The binder, a nanobody, covers a patch of β-strands and surrounding loops on a HIT domain-containing protein from Actinomycetes. This surface mixes hydrophobic side chains and histidines with charged aspartates and arginines. Nothing here comes from a binding experiment: structures and outcomes alike are computed predictions.

Target sequence: MCTADRPDESDAGLRVFAGDFTDAYLARRALVRGYVVVVWRGRHVVEPHHLTADEAVEYNTDVLHVGRGVKGHFRPLKINYQTLGNRMPHLHTHVTPRYRDDPAPGAPLPDGPNRPVPERQWRADAQALRLRLGFKNS

Starting nanobody: EVQLVESGGGLVQPGRSLTLSCAASGFTFGIYSMGWYRQAPGKQRELVAAIHRGNTYYADSVKGRFTISRDNAKNSIYLQMNSLRPEDTALYYCAAYSFVTEDLYWGQGTQVTVSS

Predicted complex (target, then binder):
């Protein structure tokens, strides 16, 4: 499989995990440090309930694996998991750490405006997540 | 700066074919979902086809007639439109969406007119 379709780095994110049917990216711009998105890579799926049982197990296992890594590295108060898709009908799940002083304590994070994470921090966090998640840069 | 430039539109007779092209620049192609939307006069813009890492989506109205494809080397996507119908008449837009940042970019559009 050619990595040109699944780059480890882009202007929007750094890939920190790749499962059999998923890629996970640490966002370049976000409301909170450690904002990760898990994107389904298999056949085209819009709704999570369109997954077969085996696919659903694989997808959710990867989402939870990423969540454990985010929890371990960023040590937030909580992780939020949001599977939406209102703008683009392709399955993905936002895995977002929540902090005492984040933009919406006690409530879901709002839509933007997203801000760039300082580049050195973004790269350091991605490297740490790759190690925790067992992702090796091929 | 992200730029999307569509080409290949035109006037064609029903039953004929056209290929639309969209050249993208200013971003790394791979983690964006790319797609074609269309807007007919007086109607809302609708998603026609999308592609993300080889996975494709098609609106029901175009399944079996339209094919989206991607050339990573040229940083381009294409829409092959076969068996065109008058109902396909619209301004066709190339779009790029990042699931990660939720950025959404549009081209200027290329007109497709299907008429006798």
């Amino acid at each position: 499989m050619c990595t040109a379709d699944r780059p480890d780095e882009s202007d929007a994110g750094l890939r920190v995990f790749a499962g059999d049917f998923t890629d996970a990216y640490l966002a370049r711009r976000a409301l909170v440090r450690g904002y990760v998105v898990v994107v389904w890579r298999g056949r085209h799926v819009v709704e999570p309930h369109h997954l077969t049982a085996d696919e659903a197990v694989e997808y959710n296992t990867d989402v939870l694996h990423v969540g454990r890594g985010v929890k371990g590295h960023f040590r937030p108060l909580k992780i939020n998991y949001q599977t939406l898709g209102n703008r683009m009908p392709h399955l993905h799940t936002h895995v977002t750490p929540r902090y005492r002083d984040d933009p919406a304590p006690g409530a879901p994070l709002p839509d933007g405006p997203n801000r760039p994470v300082p580049e050195r921090q973004w790269r350091a966090d991605a490297q740490a997540l790759r190690l925790r998640l067992g992702f090796k840069n091929s | 700066e992200v730029q999307l430039v569509e080409s290949g539109g035109g006037l064609v007779q029903p039953g004929r074919s056209l290929t639309l092209s969209c050249a993208a620049s200013g971003f790394t192609f791979g983690i964006y979902s790319m797609g074609w939307y269309r807007q007919a006069p007086g109607k809302q813009r609708e998603l026609v086809a999308a592609i993300h890492r080889g996975n494709t989506y098609y609106a029901d109205s175009v399944k079996g007639r339209f094919t989206i494809s991607r050339d990573n080397a040229k940083n381009s996507i294409y829409l092959q439109m076969n068996s065109l119908r008058p109902e396909d008449t619209a301004l066709y837009y190339c779009a790029a969406y990042s699931f990660v940042t939720e950025d959404l970019y549009w081209g200027q559009g290329t007109q497709v007119t299907v008429s006798s």

Numbering is sequential along each chain and follows no antibody scheme. Target residues are marked as such, and all others are the binder's. Each mutant is made from and compared with the working design, meaning the best so far.

Is R53Y predicted to weaken or strengthen the binder's grip? To strengthen it greatly, and the mutant becomes the working design. In CDR2, arginine forms a salt bridge with target D23 and a hydrogen bond to the target D5 backbone. Tyrosine gives up both, keeps the contacts with target R6 and Y25, and adds packing against target R41. Its ring may suit these arginine neighbours better than another positive charge does. T28 also gains hydrogen bonds to target D11.

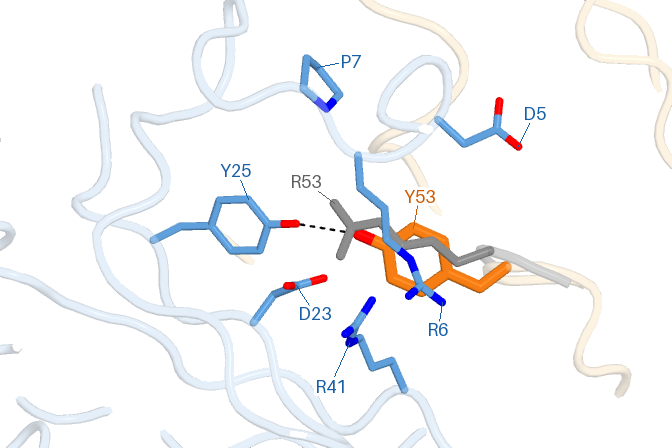
R53Y, with the old side chain gray, the new one orange, and target residues including D5, R6, D23, Y25 and R41 blue. In every panel, a dashed line is a polar contact in that particular model; a bond that most other predictions lack is treated as absent in the text.

How should T28W rank against the working design in predicted binding? Below it, so threonine stays. This CDR1 residue rests against target S10 and hydrogen-bonds to target D11. Tryptophan adds contact with target P7 but loses those bonds, while T101 loses its packing against target A12 and R29. Extra bulk seems a poor exchange for a small polar anchor.

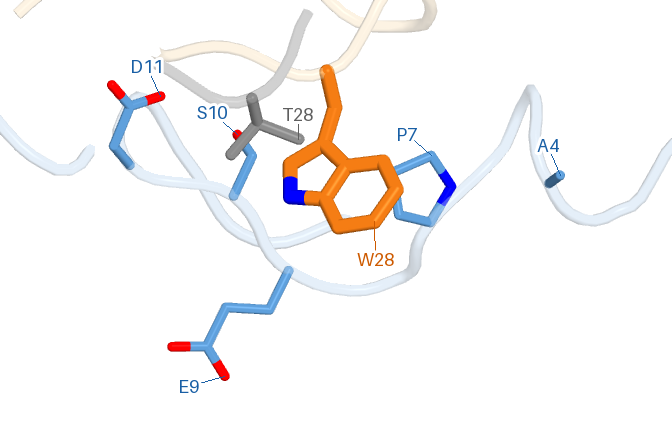
T28W beside target P7, S10 and D11.

Is the computed effect of F27Y on affinity positive, negative or null? Negative, and the mutation is dropped. F27 in CDR1 only grazes target D11, and tyrosine finds no lasting contact. Neighbouring T28 loses its hydrogen bonds to target D11, so the added hydroxyl may act indirectly by shifting the loop.

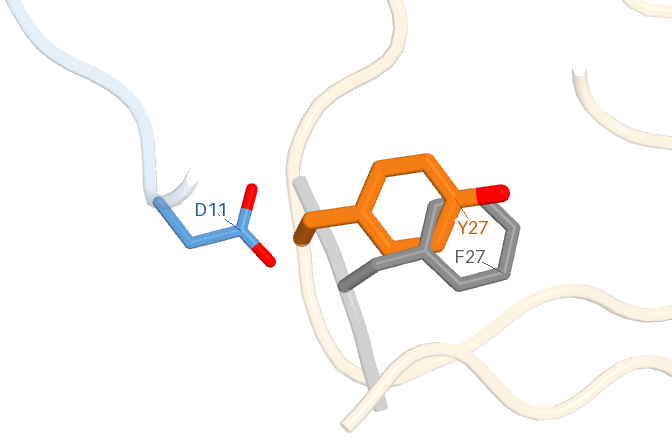
F27Y beside target D11.

What verdict does Y53R with F99I earn? Unfavourable: predicted binding goes down, and neither is kept. Arginine recovers its salt bridge with target D23 but leaves target R6 and R41. In CDR3, F99 lies against target V39, M88, H90 and H92, whereas the smaller isoleucine reaches only target M88 and H92. The reversal at 53 could explain the decline by itself, so the cost of F99I is uncertain.

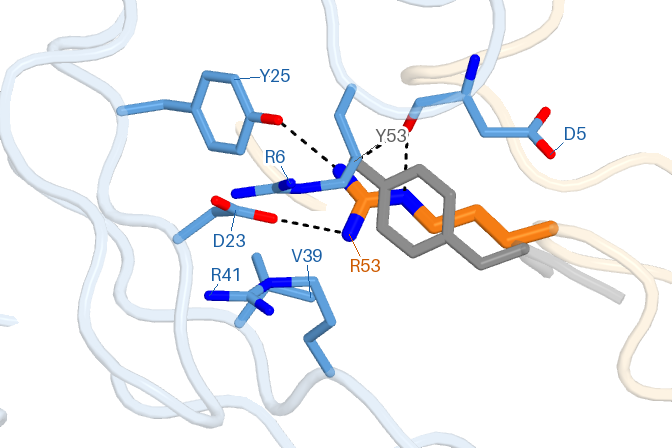
Y53R among target D5, R6, D23, Y25 and R41.

Can G30S with E102Q be regarded as beneficial for engaging the target? Yes, the pair is predicted to help, and both join the working design. Serine in CDR1 packs against target D5 and hydrogen-bonds to its backbone, where glycine made scant contact. In CDR3, glutamine removes a negative charge near target D111 and stays against target H94, trading a hydrogen bond there for a backbone bond to target R87. Either the new contact or the relieved repulsion could be responsible.

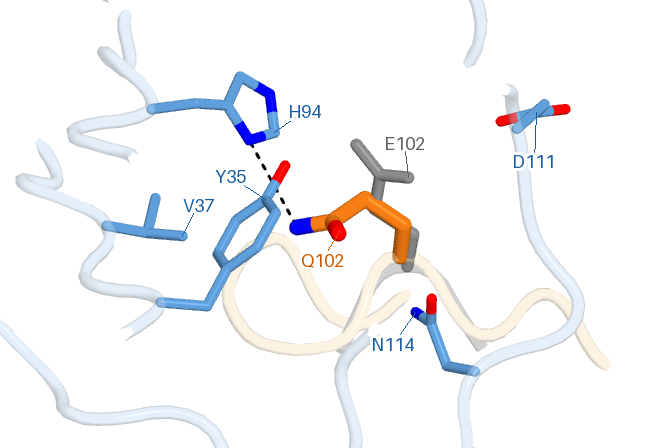
E102Q near target Y35, H94 and D111.

Is predicted binding lower or higher after Q102Y and D103F? Much lower, and both are discarded. These CDR3 mutations replace the glutamine lying against target H94 and the aspartate that forms a salt bridge with target R29. Phenylalanine cannot form such a bridge, but the mutant cannot be placed reliably on the target, so its contacts are unknown.

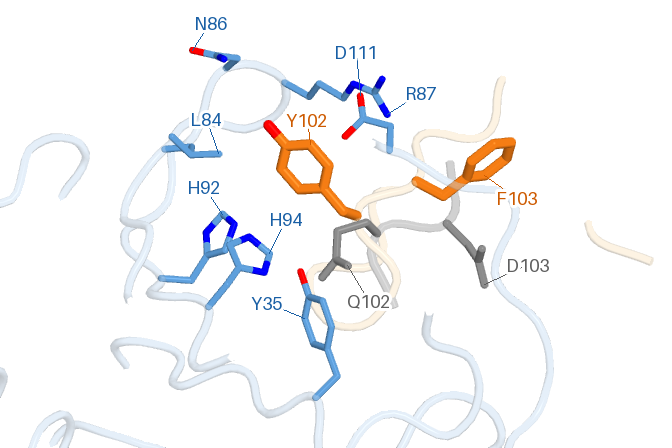
Q102Y and D103F, with target Y35, R87, H92, H94 and D111.

Are H52Y and D103E together expected to loosen or tighten the grip? To tighten it, so both are carried forward. In CDR2, tyrosine keeps histidine's contact with target H90 and extends to target V39. The longer glutamate preserves the salt bridge with target R29 and now packs against it too. Q102 gains a hydrogen bond to target Y35, although S30 loses its hold on target D5. Added reach may help at either position.

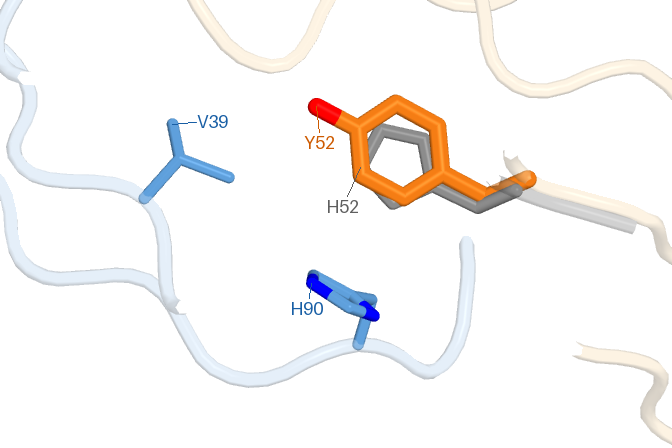
H52Y beside target V39 and H90.

Where should the mutant with T56S and Y97I rank in modelled binding? Far below the working design, which stands. T56 in CDR2 bonds through its backbone to target H44, and serine loses this contact. Y97 in CDR3 spans target R87 and M88, while isoleucine meets only the arginine. Hydrogen bonds from Y37, N55 and Q102 also disappear, suggesting a wider disturbance that cannot be assigned to either mutation alone.

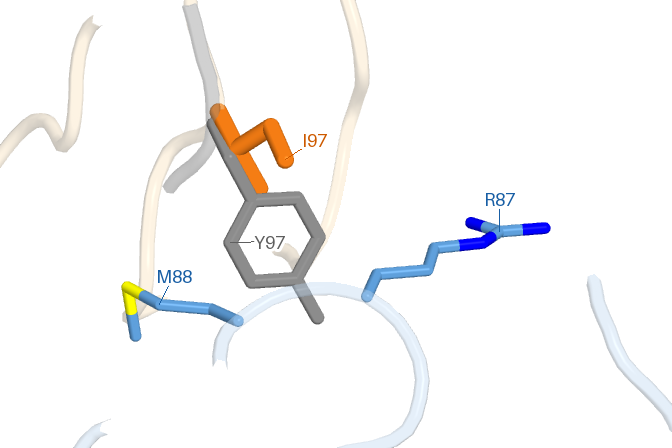
Y97I beside target R87 and M88.

Do Y52R and Y105F have a positive, negative or null effect on predicted affinity? Strongly negative, so neither stays. Arginine still meets target V39 and H90, and position 105 in CDR3 loses only a glancing contact with target R29. The contacts do not explain so large a drop, though placing a charge against a hydrophobic valine may contribute.

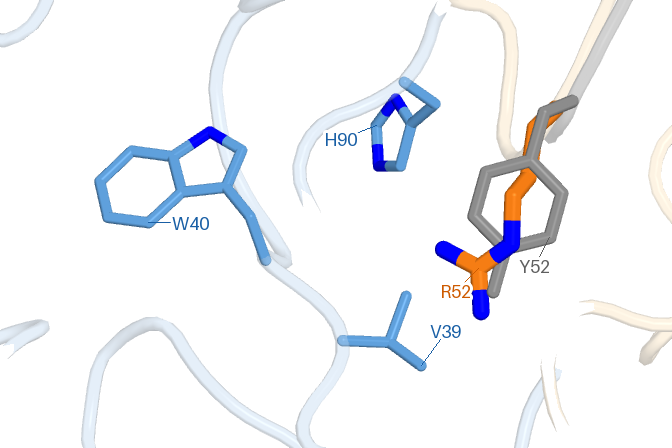
Y52R beside target V39, W40 and H90.

What is the verdict on T56V with Q102L? Neutral: computed binding is about flat, and the working design is retained. Valine keeps the backbone bond to target H44, perhaps because it is branched like threonine. Leucine loses glutamine's hydrogen bonds to target Y35 and H94 but still packs against both and keeps the backbone bond to target R87. Shape may matter more than polarity here, unless the two mutations offset each other.

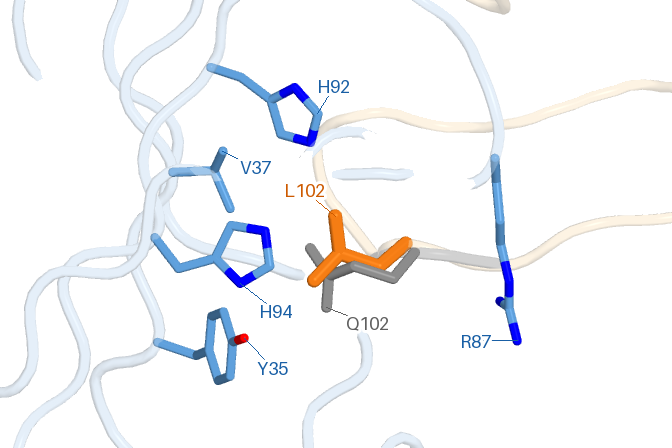
Q102L among target Y35, R87 and H94.

Can Y97W be considered beneficial for engaging the target? No, it is predicted to be highly detrimental, and tyrosine stays. Tryptophan covers the same target R87 and M88, but T56 loses its bond to target H44 and Q102 parts from target Y35. The larger ring probably fits only by displacing other parts of the interface.

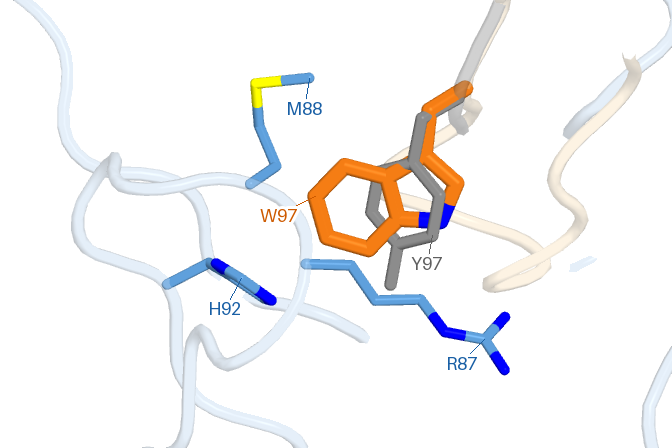
Y97W beside target R87, M88 and H92.

Is modelled binding lower or higher after Y53W? Lower, so it is not adopted. In the current working design, Y53 packs against target D5 and R6 and bonds to the target D5 backbone. Tryptophan does the same and also reaches target V39. However, framework residues Y37 and L47 lose their respective contacts with target R87 and P89, and I31 leaves target P7. The local gain seems to cost a good fit elsewhere.

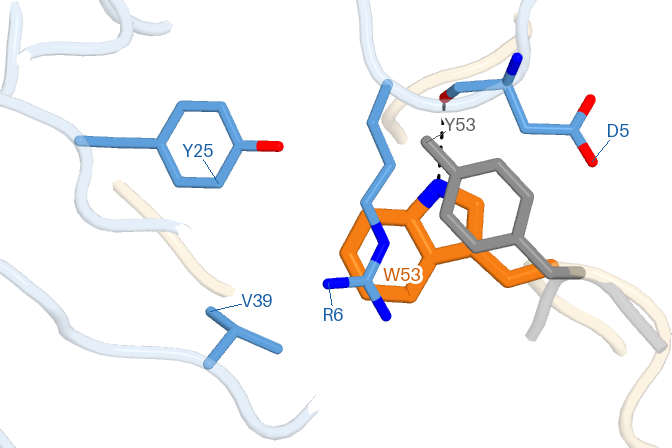
Y53W among target D5, R6, Y25 and V39.

Does Q102Y alone weaken or strengthen the predicted grip? It weakens it greatly, and glutamine stays. Tyrosine retains the backbone bond to target R87 and the packing against target H94, but loses the hydrogen bond to that histidine and all contact with target Y35. T56 also loses its bond to target H44. Since the leucine mutant manages without glutamine's side-chain bonds, a poorly fitting ring is the likelier cause.

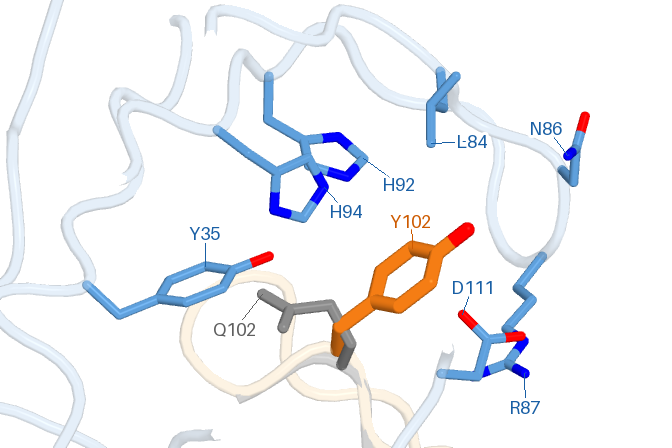
Q102Y among target Y35, R87, H92 and H94.

How does S30N with T101D rank in computed binding? Far below the working design, so both are dropped. Asparagine gains a bond to the target A4 backbone, where serine made little contact. In CDR3, aspartate keeps threonine's backbone bond to target N114 but loses its packing against target A12 and R29. The salt bridge between E103 and target R29 also breaks. A second acid may disturb that pairing, although the two mutations are not separated.

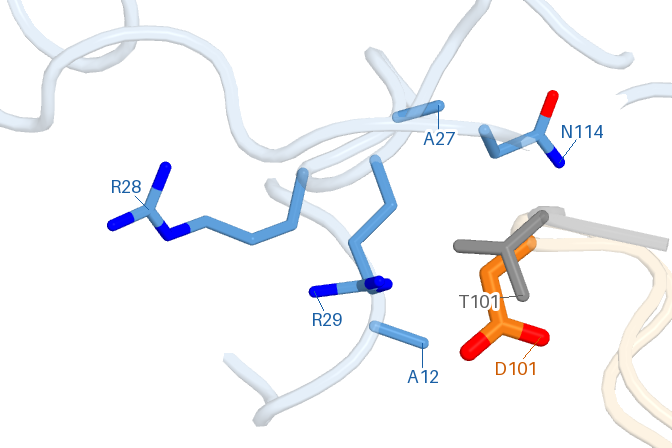
T101D near target A12, R29 and N114.

Is the expected effect of I31K with F99M on affinity positive, negative or null? Strongly negative, and neither is kept. I31 in CDR1 rests against target P7 and S10, and lysine keeps only the serine. Methionine meets the same target V39, M88, H90 and H92 as phenylalanine, so the contacts explain little of the drop. The new charge, the missing flat ring, or both may be responsible.

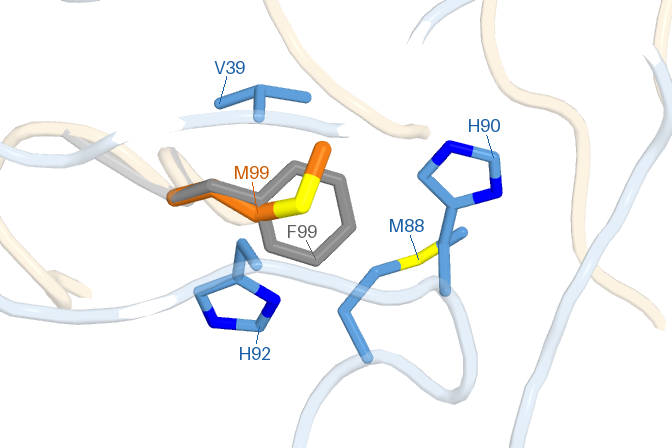
F99M among target V39, M88, H90 and H92.

What verdict goes to I31R with F99R? Very unfavourable: predicted binding falls sharply, and the working design stands. No dependable arrangement of the complex emerges, leaving no new contacts to compare. Both mutations put a charge where a hydrophobic side chain was packed, which is plausibly costly beside target P7 or target V39 and M88.

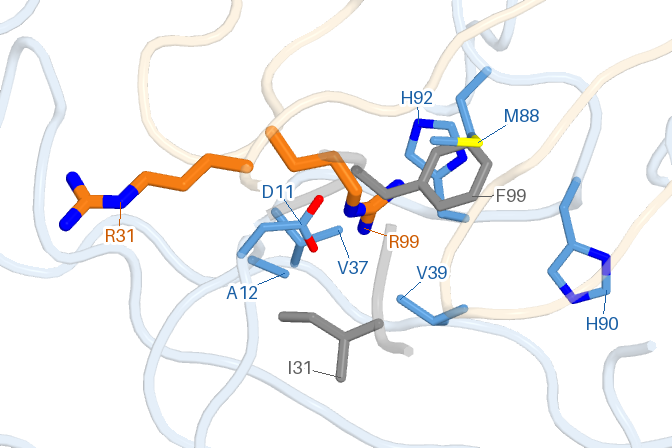
F99R and I31R, with target D11, A12, V39, M88, H90 and H92.

Can Y53R on its own now be regarded as beneficial? No, it is predicted to be detrimental, so tyrosine remains. Arginine keeps the bond to the target D5 backbone and adds a salt bridge with that residue and a hydrogen bond to target Y25. Yet it loses tyrosine's packing and brings a positive charge close to target R6. These costs apparently outweigh the added polar contacts.

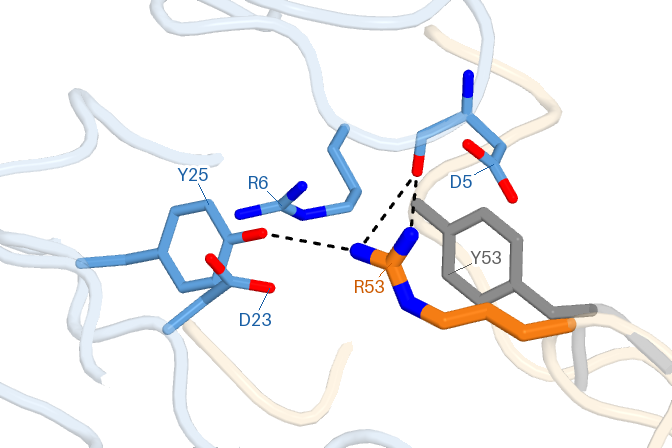
Y53R among target D5, R6, D23 and Y25.

Is computed binding lower or higher after S33L and T101F? Much lower, and both are discarded. In CDR1, leucine adds target H90 to serine's contact with target M88. Phenylalanine adds packing against target D11 and R28 but loses threonine's backbone bond to target N114, and Y37 loses its bond to the target R87 backbone. Either larger side chain may push the binder out of position despite touching more of the target.

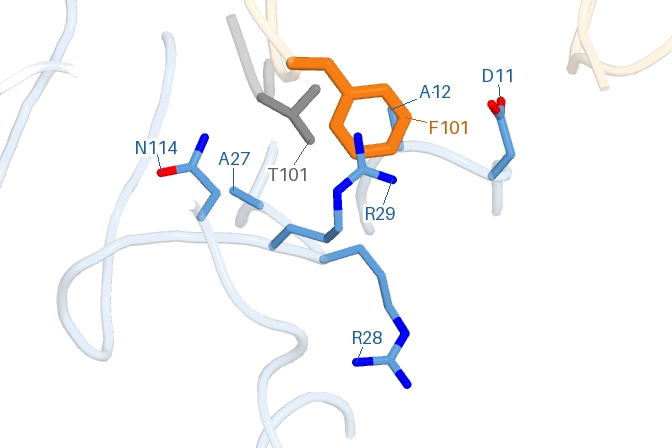
T101F among target D11, A12, R28, R29 and N114.

The best design overall carries G30S, H52Y, R53Y, E102Q and D103E. It is predicted to bind far better than the starting nanobody, and its interface is modelled with confidence.

Final sequence: EVQLVESGGGLVQPGRSLTLSCAASGFTFSIYSMGWYRQAPGKQRELVAAIYYGNTYYADSVKGRFTISRDNAKNSIYLQMNSLRPEDTALYYCAAYSFVTQELYWGQGTQVTVSS

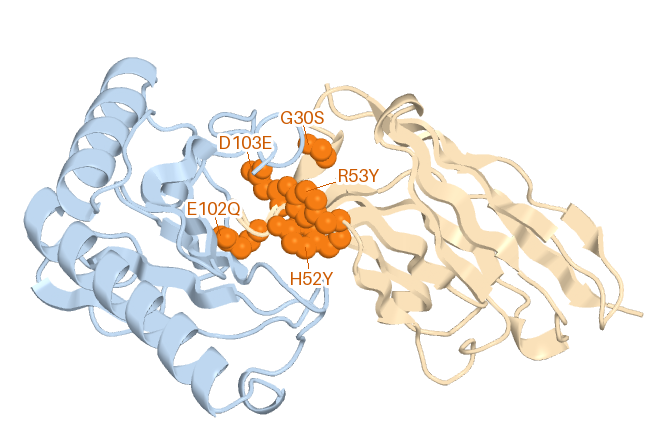
The whole final complex, with the target pale blue, the binder pale orange, and side chains that differ from the start as orange spheres.

For this target, the predictions favour an interface carried by single aromatic rings: Y52 against target V39 and H90, Y53 against target D5 and R6, Y97 over target R87 and M88, and F99 among target V39, M88, H90 and H92. Around them, they favour a small hydrogen-bonding T28 at target D11, a hydrophobic I31 at target P7, and a compact T101 at target A12 and R29. Position 102 suits a neutral, medium-sized glutamine or leucine against target Y35 and H94, position 103 an acid paired with target R29, and position 56 a branched threonine or valine. Several of these preferences rest on paired mutations and are correspondingly less certain.

The predictions argue against tryptophan at 28, 53 or 97, tyrosine at 27 or 102, and arginine at 53. More tentatively, they disfavour positive charge at 31, 52 or 99 and acidic or bulky residues at 101. An added contact is worth judging by what the rest of the interface gives up to make it.